Biochemist: We have an antibody Fv and its target, an ASCH domain-containing protein from Nitrososphaerota.

Target: MLKCLSLRQPYAELVVDGRKIIETRRWNTNFRGKFLIHASKAIDKQSATLLNIDCSKLTKGAVMGLAFLYDVKKYTSKEDFLADKDKHFSINFSAPKYGFLLKGAKKLNKPIPMLGQLGFFDVYHPTFIYC

Starting design: VH: EVQLVQSGPELKKPGASVKVSCKASGYTIADYGTNWVRQAPGQGLEWMGWINIQLDELTYADDFKGRFVFSLDTSVSTAYLQISSLKAEDTAVYYCERLYGIPNWGQGTLVTVSS VL: DIQVTQSPSSLSASVGDRVTITCITSTDIKKQLNWYQQKPGKVPKLLISGASKLQPGVPSRFSGSGSGTDFTLTISSLQPEDVATYYCLQGFSSPLTFGQGTKVEIK

Modelled complex:
């Protein structure tokens, strides 16, 4: 059984391309390991504009890749957070903020349609035939 | 048309090995998971596990950890089940199955292990 | 592992009878249960996915219901061609687990 994390576009694309190696959340986790990247149906339009990314051709509502969470960093100041901007692509800081450190990003050849859930959720791949 | 064609029946002695093939057509085998299901003579269906290289998944049910190995060769669109150190209790029909979308089953491969 | 208890293990009924087969799971699996038909000497065939979704080409006398832990396959009017063994499969958690099967025969 695999863990899955839902991200808005364009951030899901940035992760599976290996460009975004820190995923930021306001919550911590003890989970470490391989997990699926789900692109939610929602688009972060402000971020897409600022990053000059056209989301119209990007995957939505589907599992589109995987990555490996190897550590979690707690950001305690705006300075510490912005020092990693090239890794997390976030434009705003609000405490508390955690950086999920990622490696081994891989984009799927064929996205798997799926509804997202909050936080890390469990995905059981053979059951997709009835989605 | 999606099709899974399995290799022919095998008659083996205890201690030997067997490699069952499952050739896929009508889809890209690397983009989907392949499940393996066993059915001993006169018995029910038993899920053995699956392989999905798109998700880096290789999972065996507990009874199939060790002597059973799933693999893919994408160059010939074929999934394989290899069973080593064969025992009489391995006598069964072995099915491959694709679960995504419209499910498709291979026709089954009878492996008979007998002295 | 999720245990799946299928009942009855066998049944015998007349043509036209209503047949009910049940599967009970040890934990909540939402609607992630499939029903399969295996006629003698044939490969299994998916009848119903997601507890209640009838597959294309399956006669409308077949129906499925349930969610959580209790699931039912119903044949509203048994036909001679329905002689088979029926299996449920929980698809919620690895390892996937089949029920033991229900052999359906005509009296």
């Amino acid at each position: 059984m695999l863990k899955c994390l839902s991200l808005r576009q364009p951030y899901a694309e940035l992760v599976v391309d290996g460009r975004k190696i820190i995923e930021t959340r306001r919550w911590n986790t003890n989970f470490r390991g391989k997990f699926l990247i789900h692109a939610s149906k929602a688009i972060d339009k402000q971020s897409a504009t600022l990053l000059n990314i056209d989301c119209s051709k990007l995957t939505k509502g589907a599992v589109m890749g995987l990555a490996f969470l190897y550590d979690v960093k707690k950001y305690t100041s705006k300075e510490d957070f912005l020092a990693d901007k090239d890794k997390h692509f976030s434009i705003n800081f609000s405490a508390p903020k955690y950086g999920f450190l990622l490696k081994g990003a891989k984009k799927l050849n064929k996205p798997i349609p799926m509804l997202g859930q909050l936080g890390f959720f469990d995905v059981y791949h053979p059951t997709f035939i009835y989605c | 048309e999606v099709q899974l064609v399995q290799s022919g029946p095998e008659l083996k002695k205890p201690g030997a090995s067997v490699k069952v093939s499952c050739k896929a057509s009508g889809y890209t085998i690397a983009d989907y998971g392949t499940n393996w299901v066993r059915q001993a003579p006169g018995q029910g269906l038993e899920w053995m596990g699956w392989i999905n290289i798109q998700l880096d998944e290789l999972t065996y049910a507990d009874d199939f950890k060790g002597r059973f190995v799933f693999s893919l060769d994408t160059s010939v669109s074929t999934a394989y089940l290899q069973i080593s150190s064969l025992k009489a209790e391995d006598t069964a029909v072995y099915y491959c199955e694709r679960l995504y979308g419209i499910p498709n089953w291979g026709q089954g491969t009878l492996v008979t292990v007998s002295s | 592992d999720i245990q799946v208890t299928q009942s009855p293990s066998s049944l015998s009924a007349s043509v036209g009878d209503r047949v009910t087969i049940t599967c009970i799971t040890s934990t909540d699996i939402k609607k992630q249960l499939n029903w399969y038909q295996q006629k003698p000497g044939k490969v299994p065939k998916l009848l119903i996915s997601g507890a209640s979704k009838l597959q294309p080409g399956v006669p409308s006398r077949f129906s499925g219901s349930g969610s959580g832990t209790d699931f039912t396959l119903t044949i509203s009017s048994l036909q001679p061609e329905d002689v088979a063994t029926y299996y449920c499969l929980q698809g919620f958690s690895s390892p996937l687990t089949f029920g033991q099967g229900t052999k359906v025969e005509i009296k």

How does the antibody sit?

Structural biologist: Every structure and effect here is predicted, and none rests on a binding measurement. Numbering runs sequentially along each chain; binder residues carry VH or VL, and the rest are the target's.

CDR-H2 makes most of the contacts. VH Q54 and VH L55 lie against the loop around L108, while VH D56 and VH E57 form salt bridges with K106 and K34. VH D31 and VH Y32 lean on K110, and VH W50 and VH L99 meet P126 in the target's C-terminal tail.

Biochemist: The first mutant pairs VH L99T, at that P126 contact, with VL Q32V, where glutamine has no steady partner. What does that do to the interaction?

Structural biologist: It is predicted to tighten it greatly, making this the incumbent, our best so far. VH T99 keeps P126, and VL V32 nestles against Y124 and F128. VH N35 gains a hydrogen bond to T127, and CDR-H3 reaches I129. A smaller residue at VH 99 may let the tail settle while valine gives its aromatic rings a nonpolar partner, but the two effects can't be separated.

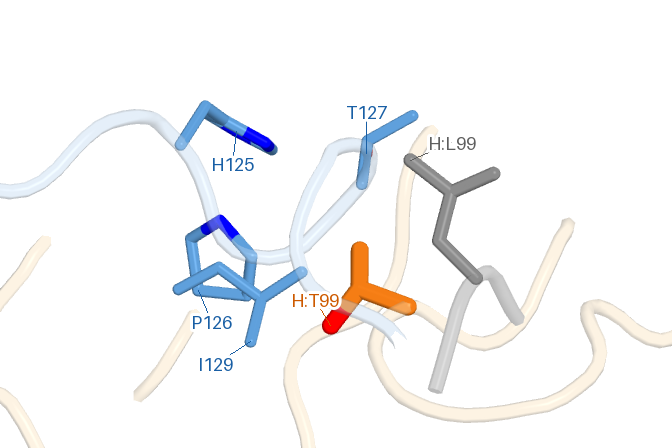
VH L99T near H125, P126, T127 and I129, with the old side chain gray, the new one orange and target residues blue. These views use one predicted model apiece and draw its polar contacts as dashes; only those that persist from model to model count as bonds in the text.

Biochemist: VH T99 touches P126, and VL L33 only grazes F128. Does VH T99R with VL L33T retain less affinity than the incumbent?

Structural biologist: Yes, far less in the prediction. VH R99 reaches Y130 instead, VL T33 has no steady contact, and the T127 bond from VH N35 disappears. A long, charged arginine probably fits poorly beneath the tail.

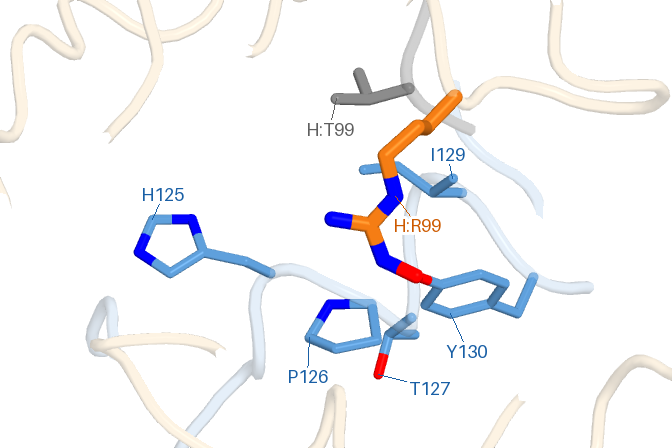
VH T99R beside the target's tail, including P126, T127 and Y130.

Biochemist: VH E57 touches L2 and pairs with K34; VL V32 meets Y124 and F128. Do VH E57I and VL V32Q together hurt or help?

Structural biologist: They hurt predicted binding badly, and the pose shifts. VH I57 keeps L2 but cannot form a salt bridge, so VH D56 picks up K34. VL Q32 moves to I129. Either the lost charge or the lost aromatic packing could be responsible.

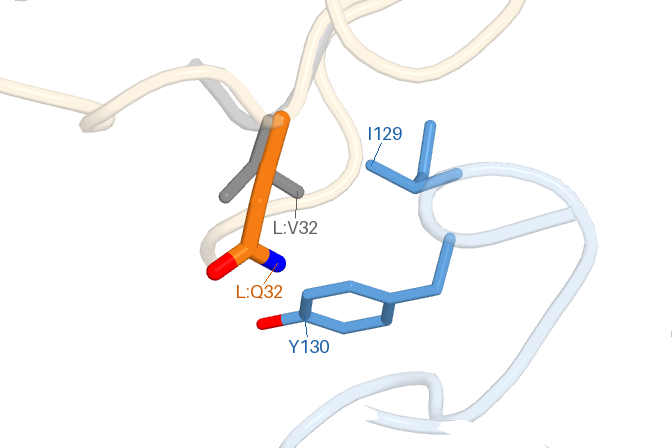
VL V32Q with I129 and Y130, the old binder laid onto the new pose.

Biochemist: VH L55 rests on L108 and bonds to K34 through its backbone. VH Y100 contacts I112, I129 and C131, with a backbone bond to P126. Do VH L55N and VH Y100L leave binding better or worse?

Structural biologist: Much worse in the model, with a shifted pose. VH L100 still finds I112 and I129 and adds L108, but VH N55 holds nothing steadily. Polar asparagine likely suits that hydrophobic patch poorly, though losing the tyrosine ring may also matter.

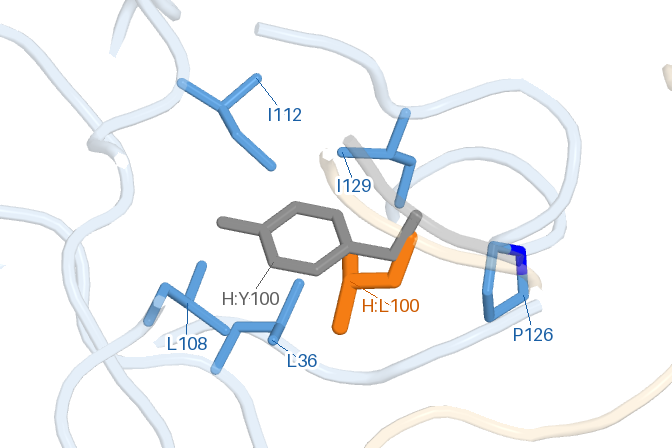
VH Y100L among L108, I112, P126 and I129, the old binder laid onto the new pose.

Biochemist: VH W50 hydrogen-bonds to H125 and covers it and P126. Would VH W50L be worth keeping alongside VH Y100R, which replaces the tyrosine on I112 and I129?

Structural biologist: No, predicted binding declines. VH L50 keeps only its packing on H125. VH R100 touches I112 and Y130 but gives up I129 and the P126 backbone bond. Broad aromatic faces seem to support this tail better.

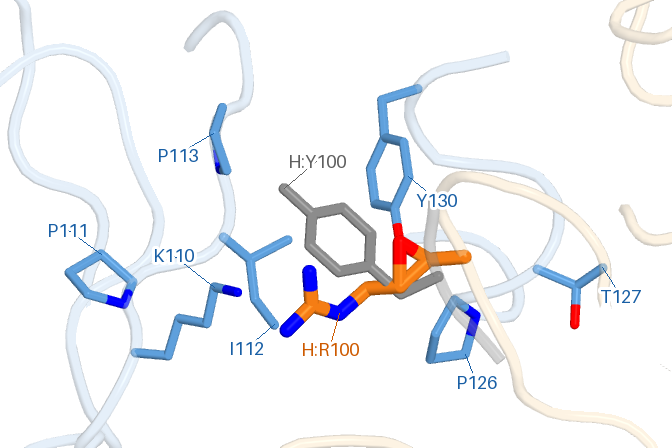
VH Y100R with nearby target residues, including I112, P126 and Y130.

Biochemist: VH N52 just brushes P126, and VH G101 shares a backbone bond with I129. Would VH N52D with VH G101L bind better or worse?

Structural biologist: About the same, by prediction, so the incumbent stays. VH D52 has no steady partner. VH L101 preserves the backbone bond and adds C131, suggesting there is room for a side chain here.

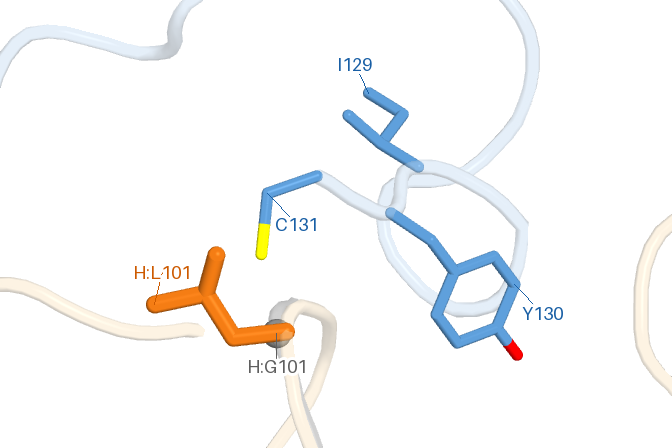
VH G101L next to I129, Y130 and C131.

Biochemist: VH N52D comes again, now with VH P103F, where proline scarcely reaches Y130. What happens to the interaction?

Structural biologist: The model has it tightening, and both substitutions carry forward. VH F103 lies against T127 and Y130, although VL L46 lets go of Y130. The added aromatic surface is the likelier cause, since VH D52 again makes no steady contact.

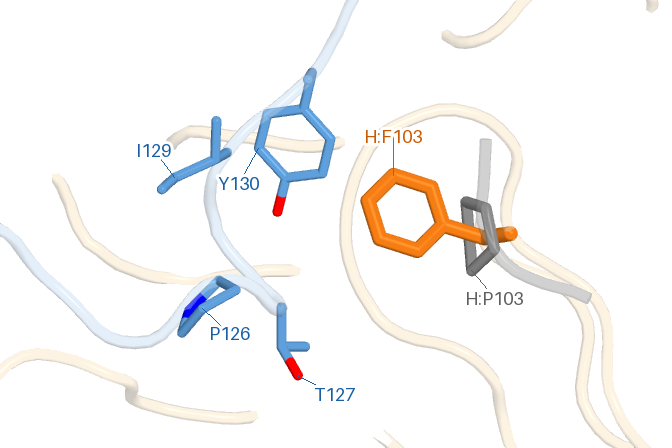
VH P103F alongside P126, T127, I129 and Y130.

Biochemist: Next, VH T99F and VL V32Q replace the threonine on P126 and the valine on Y124 and F128. Is less affinity retained?

Structural biologist: Yes, much less is expected. VH F99 spreads across H125, P126 and T127, but VH N35 loses T127 and VH Y100 loses I129. VL Q32 keeps only F128. The ring may win its own contacts by displacing others, though the glutamine could share the blame.

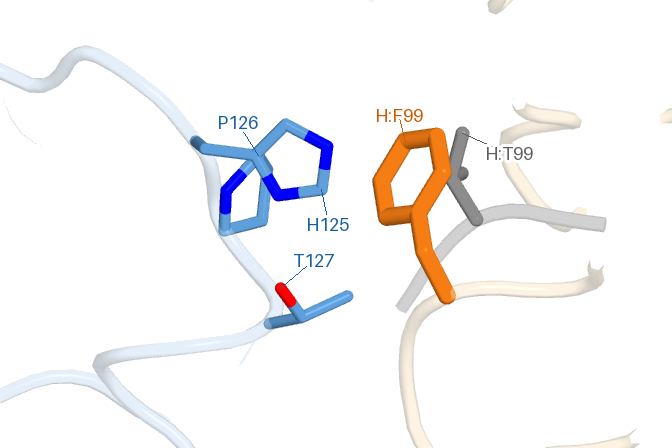
VH T99F against H125, P126 and T127.

Biochemist: VH D56 has a salt bridge to K106 and a backbone bond to K34, while VL L33 skims F128. Does VH D56E with VL L33V hurt or help?

Structural biologist: Neither, as modelled, and the incumbent stands. VH E56 keeps both interactions and also touches L66; VL V33 remains peripheral. Both substitutions conserve the chemistry, which probably explains the tolerance.

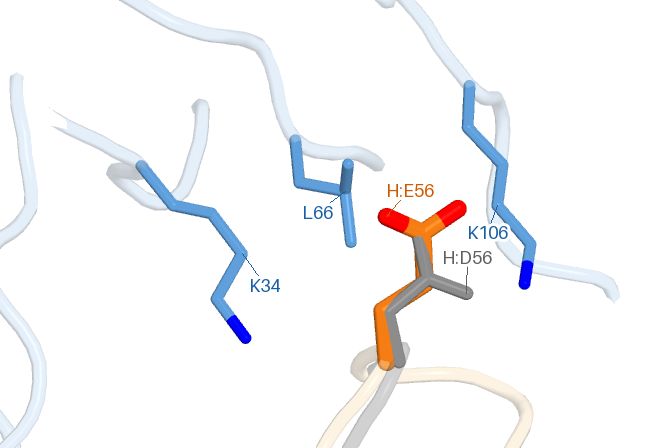
VH D56E with K34, L66 and K106.

Biochemist: In the incumbent, VH G101 is only loosely near I129 and C131, and VH I102 has no steady contact. Do VH G101K and VH I102P leave binding better or worse?

Structural biologist: Better in the prediction, giving a new incumbent. VH K101 hydrogen-bonds to the backbone of C131, and VH N35 and VH T99 gain H125. Lysine may suit the target's acidic chain end, while VH P102, still without a partner, may stiffen the loop.

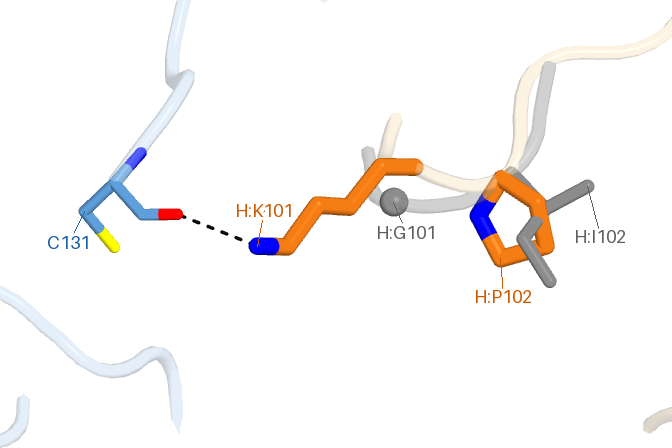
VH G101K and VH I102P near C131.

Biochemist: VH F103 now rests on T127, and VL V32 still on Y124 and F128. Would VH F103P with VL V32Q be worth keeping?

Structural biologist: No, computed binding falls sharply. VH P103 loses its contact, VL Q32 retains only Y124, and VH K101 drops its bond to C131. Removing two nonpolar supports plausibly loosens the tail.

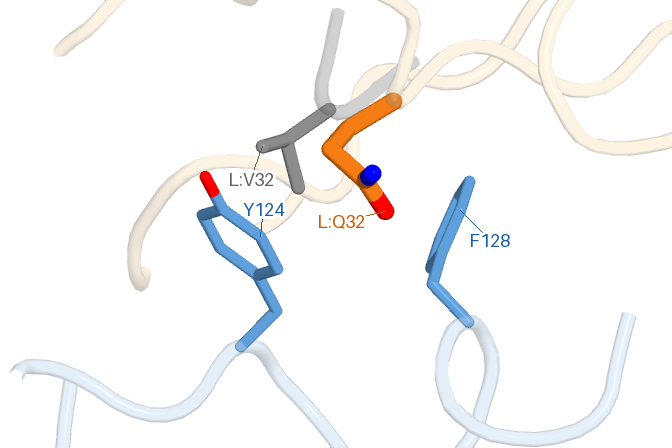
VL V32Q beside Y124 and F128.

Biochemist: VH D31 bonds to N109 and leans on K110; VH I53 has a backbone bond to K106. Would VH D31E with VH I53W bind better or worse?

Structural biologist: Better, the model says, so both join the incumbent. VH E31 keeps K110, and VH W53 makes the same backbone bond. VH A30 takes over N109 and VH L55 gains I112, but VH D56 loses its salt bridge. These exchanges don't clearly explain the gain.

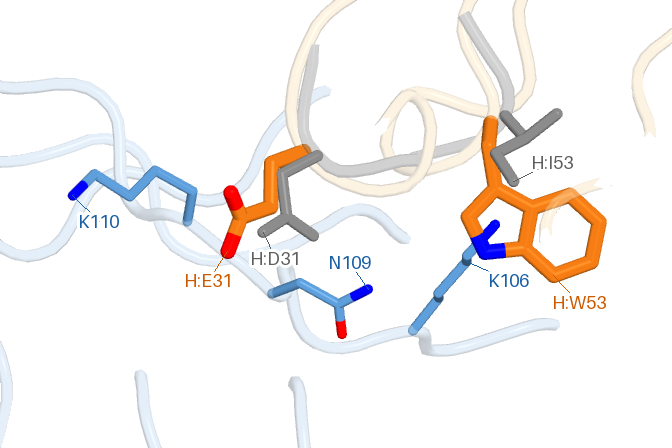
VH D31E and VH I53W near K106, N109 and K110.

Biochemist: VL N34 touches F128 and hydrogen-bonds to Y130, as the backbone of VL G50 also does. What do VL N34Y and VL G50S do to the interaction?

Structural biologist: They are predicted to loosen it greatly. VL Y34 keeps F128, but both bonds to Y130 vanish, and VH T99 loses H125. The larger side chains probably crowd the space Y130 needs.

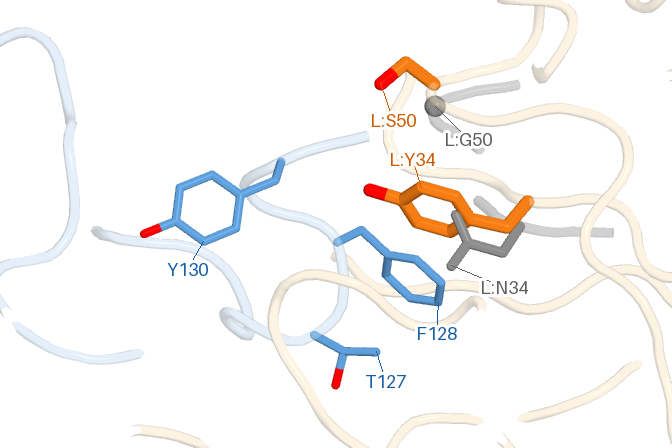
VL N34Y and VL G50S with T127, F128 and Y130.

Biochemist: VH W53 bonds to K106 through its backbone. VH T99 now touches H125 and makes backbone bonds to T127. Does VH W53I with VH T99G retain less affinity?

Structural biologist: Yes, far less as computed. Those backbone bonds survive, but VH G99 cannot reach H125, and VH L55 loses I112. Glycine may leave a gap and a floppier loop, and undoing the tryptophan may cost something too.

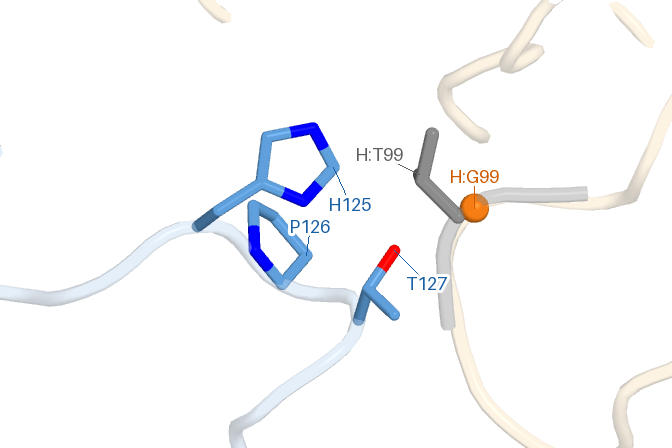
VH T99G by H125, P126 and T127.

Biochemist: VH Q54 lies along L108 and K110, bonding to the backbone of N109 and K110. VL S49, in the framework, touches Y130. Do VH Q54F and VL S49K hurt or help?

Structural biologist: They hurt considerably in the prediction. VH F54 turns toward G65, L66 and K106 through L108, and VL K49 meets F128 and the I129 backbone. Phenylalanine cannot make glutamine's side-chain hydrogen bonds, a likely cost, though lysine also gives up Y130.

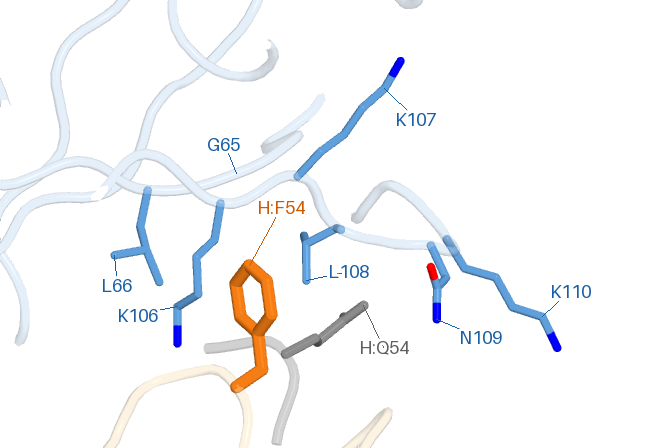
VH Q54F with G65, L66 and the stretch from K106 to K110.

Biochemist: VH E31Y and VH Q54W replace the glutamate on K110 and the glutamine bonded to that loop's backbone. Is binding better or worse?

Structural biologist: It is predicted to be far worse. No reliable pose emerges, so I can't describe new contacts. Two bulky rings may simply not fit along that largely polar loop.

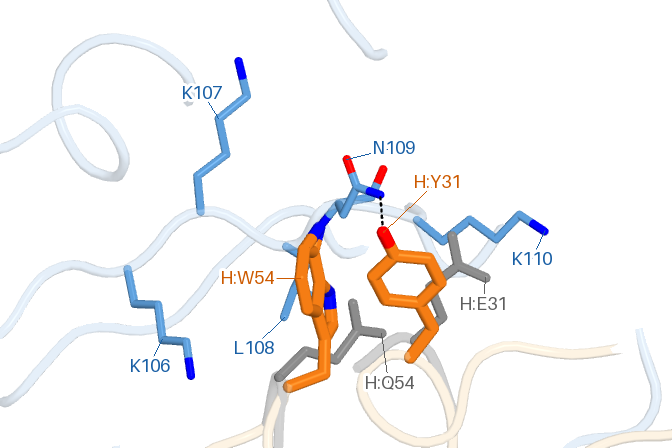
VH Q54W and VH E31Y near K106 through K110.

Biochemist: Would VH T99F with VL V32Q be worth keeping on this incumbent, where threonine holds H125 and T127, and valine Y124 and F128?

Structural biologist: No, expected binding drops steeply, and the model settles on no convincing placement. Crowding at VH 99 and weaker packing at VL 32 remain plausible, but there are no contacts to check.

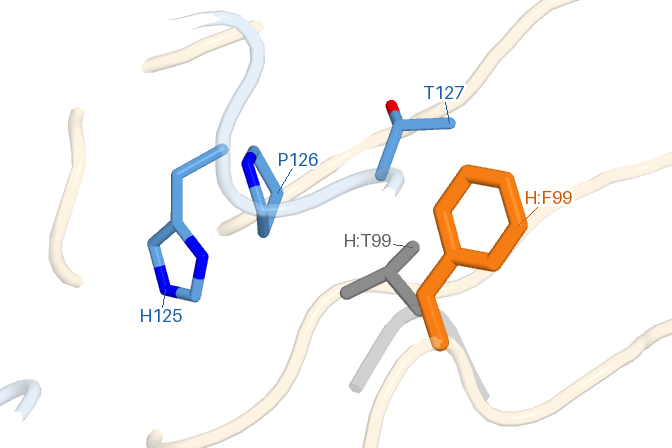
VH T99F with H125, P126 and T127.

Biochemist: Which design comes out best overall?

Structural biologist: The one carrying VH D31E, N52D, I53W, L99T, G101K, I102P and P103F, plus VL Q32V. Its interface is confidently modelled, and its predicted binding is far better than the start's.

Final design: VH: EVQLVQSGPELKKPGASVKVSCKASGYTIAEYGTNWVRQAPGQGLEWMGWIDWQLDELTYADDFKGRFVFSLDTSVSTAYLQISSLKAEDTAVYYCERTYKPFNWGQGTLVTVSS VL: DIQVTQSPSSLSASVGDRVTITCITSTDIKKVLNWYQQKPGKVPKLLISGASKLQPGVPSRFSGSGSGTDFTLTISSLQPEDVATYYCLQGFSSPLTFGQGTKVEIK

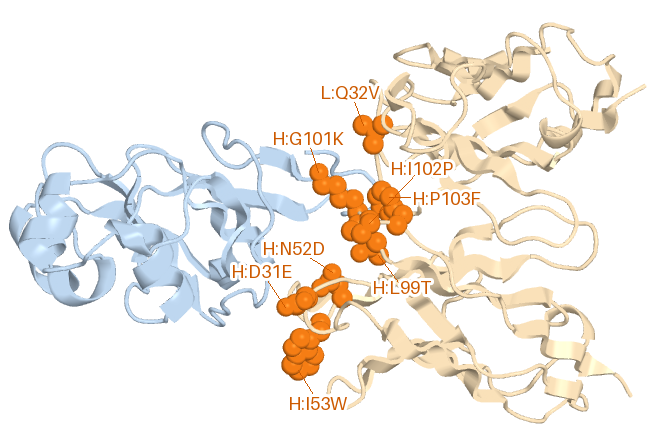
The whole final complex, target pale blue and binder pale orange, with side chains that differ from the start as orange spheres.

Biochemist: So what does this target want from a binder?

Structural biologist: The predictions favor holding two regions, with the caution that substitutions always come in pairs. For the tail from Y124 to Y130, they favor compact threonine at VH 99, aromatics at VH 50, VH 100 and VH 103, and nonpolar valine at VL 32. VH N35 and VL N34 supply hydrogen bonds, and VL S49 and VL G50 stay small beside Y130.

Around K34 and K106 to I112, they favor glutamine at VH 54 to bond the backbone, leucine at VH 55 for the hydrophobic patch, and an acid at VH 57 for K34. VH E31 with VH W53 and VH K101 with VH P102 help as pairs, for less certain reasons.

They disfavor mutants with bulk or glycine at VH 99, glutamine at VL 32, rings at VH 54, or larger side chains at VL 34 and VL 50. New contacts seldom seem to compensate for disturbing the hydrogen bonds already holding these two regions.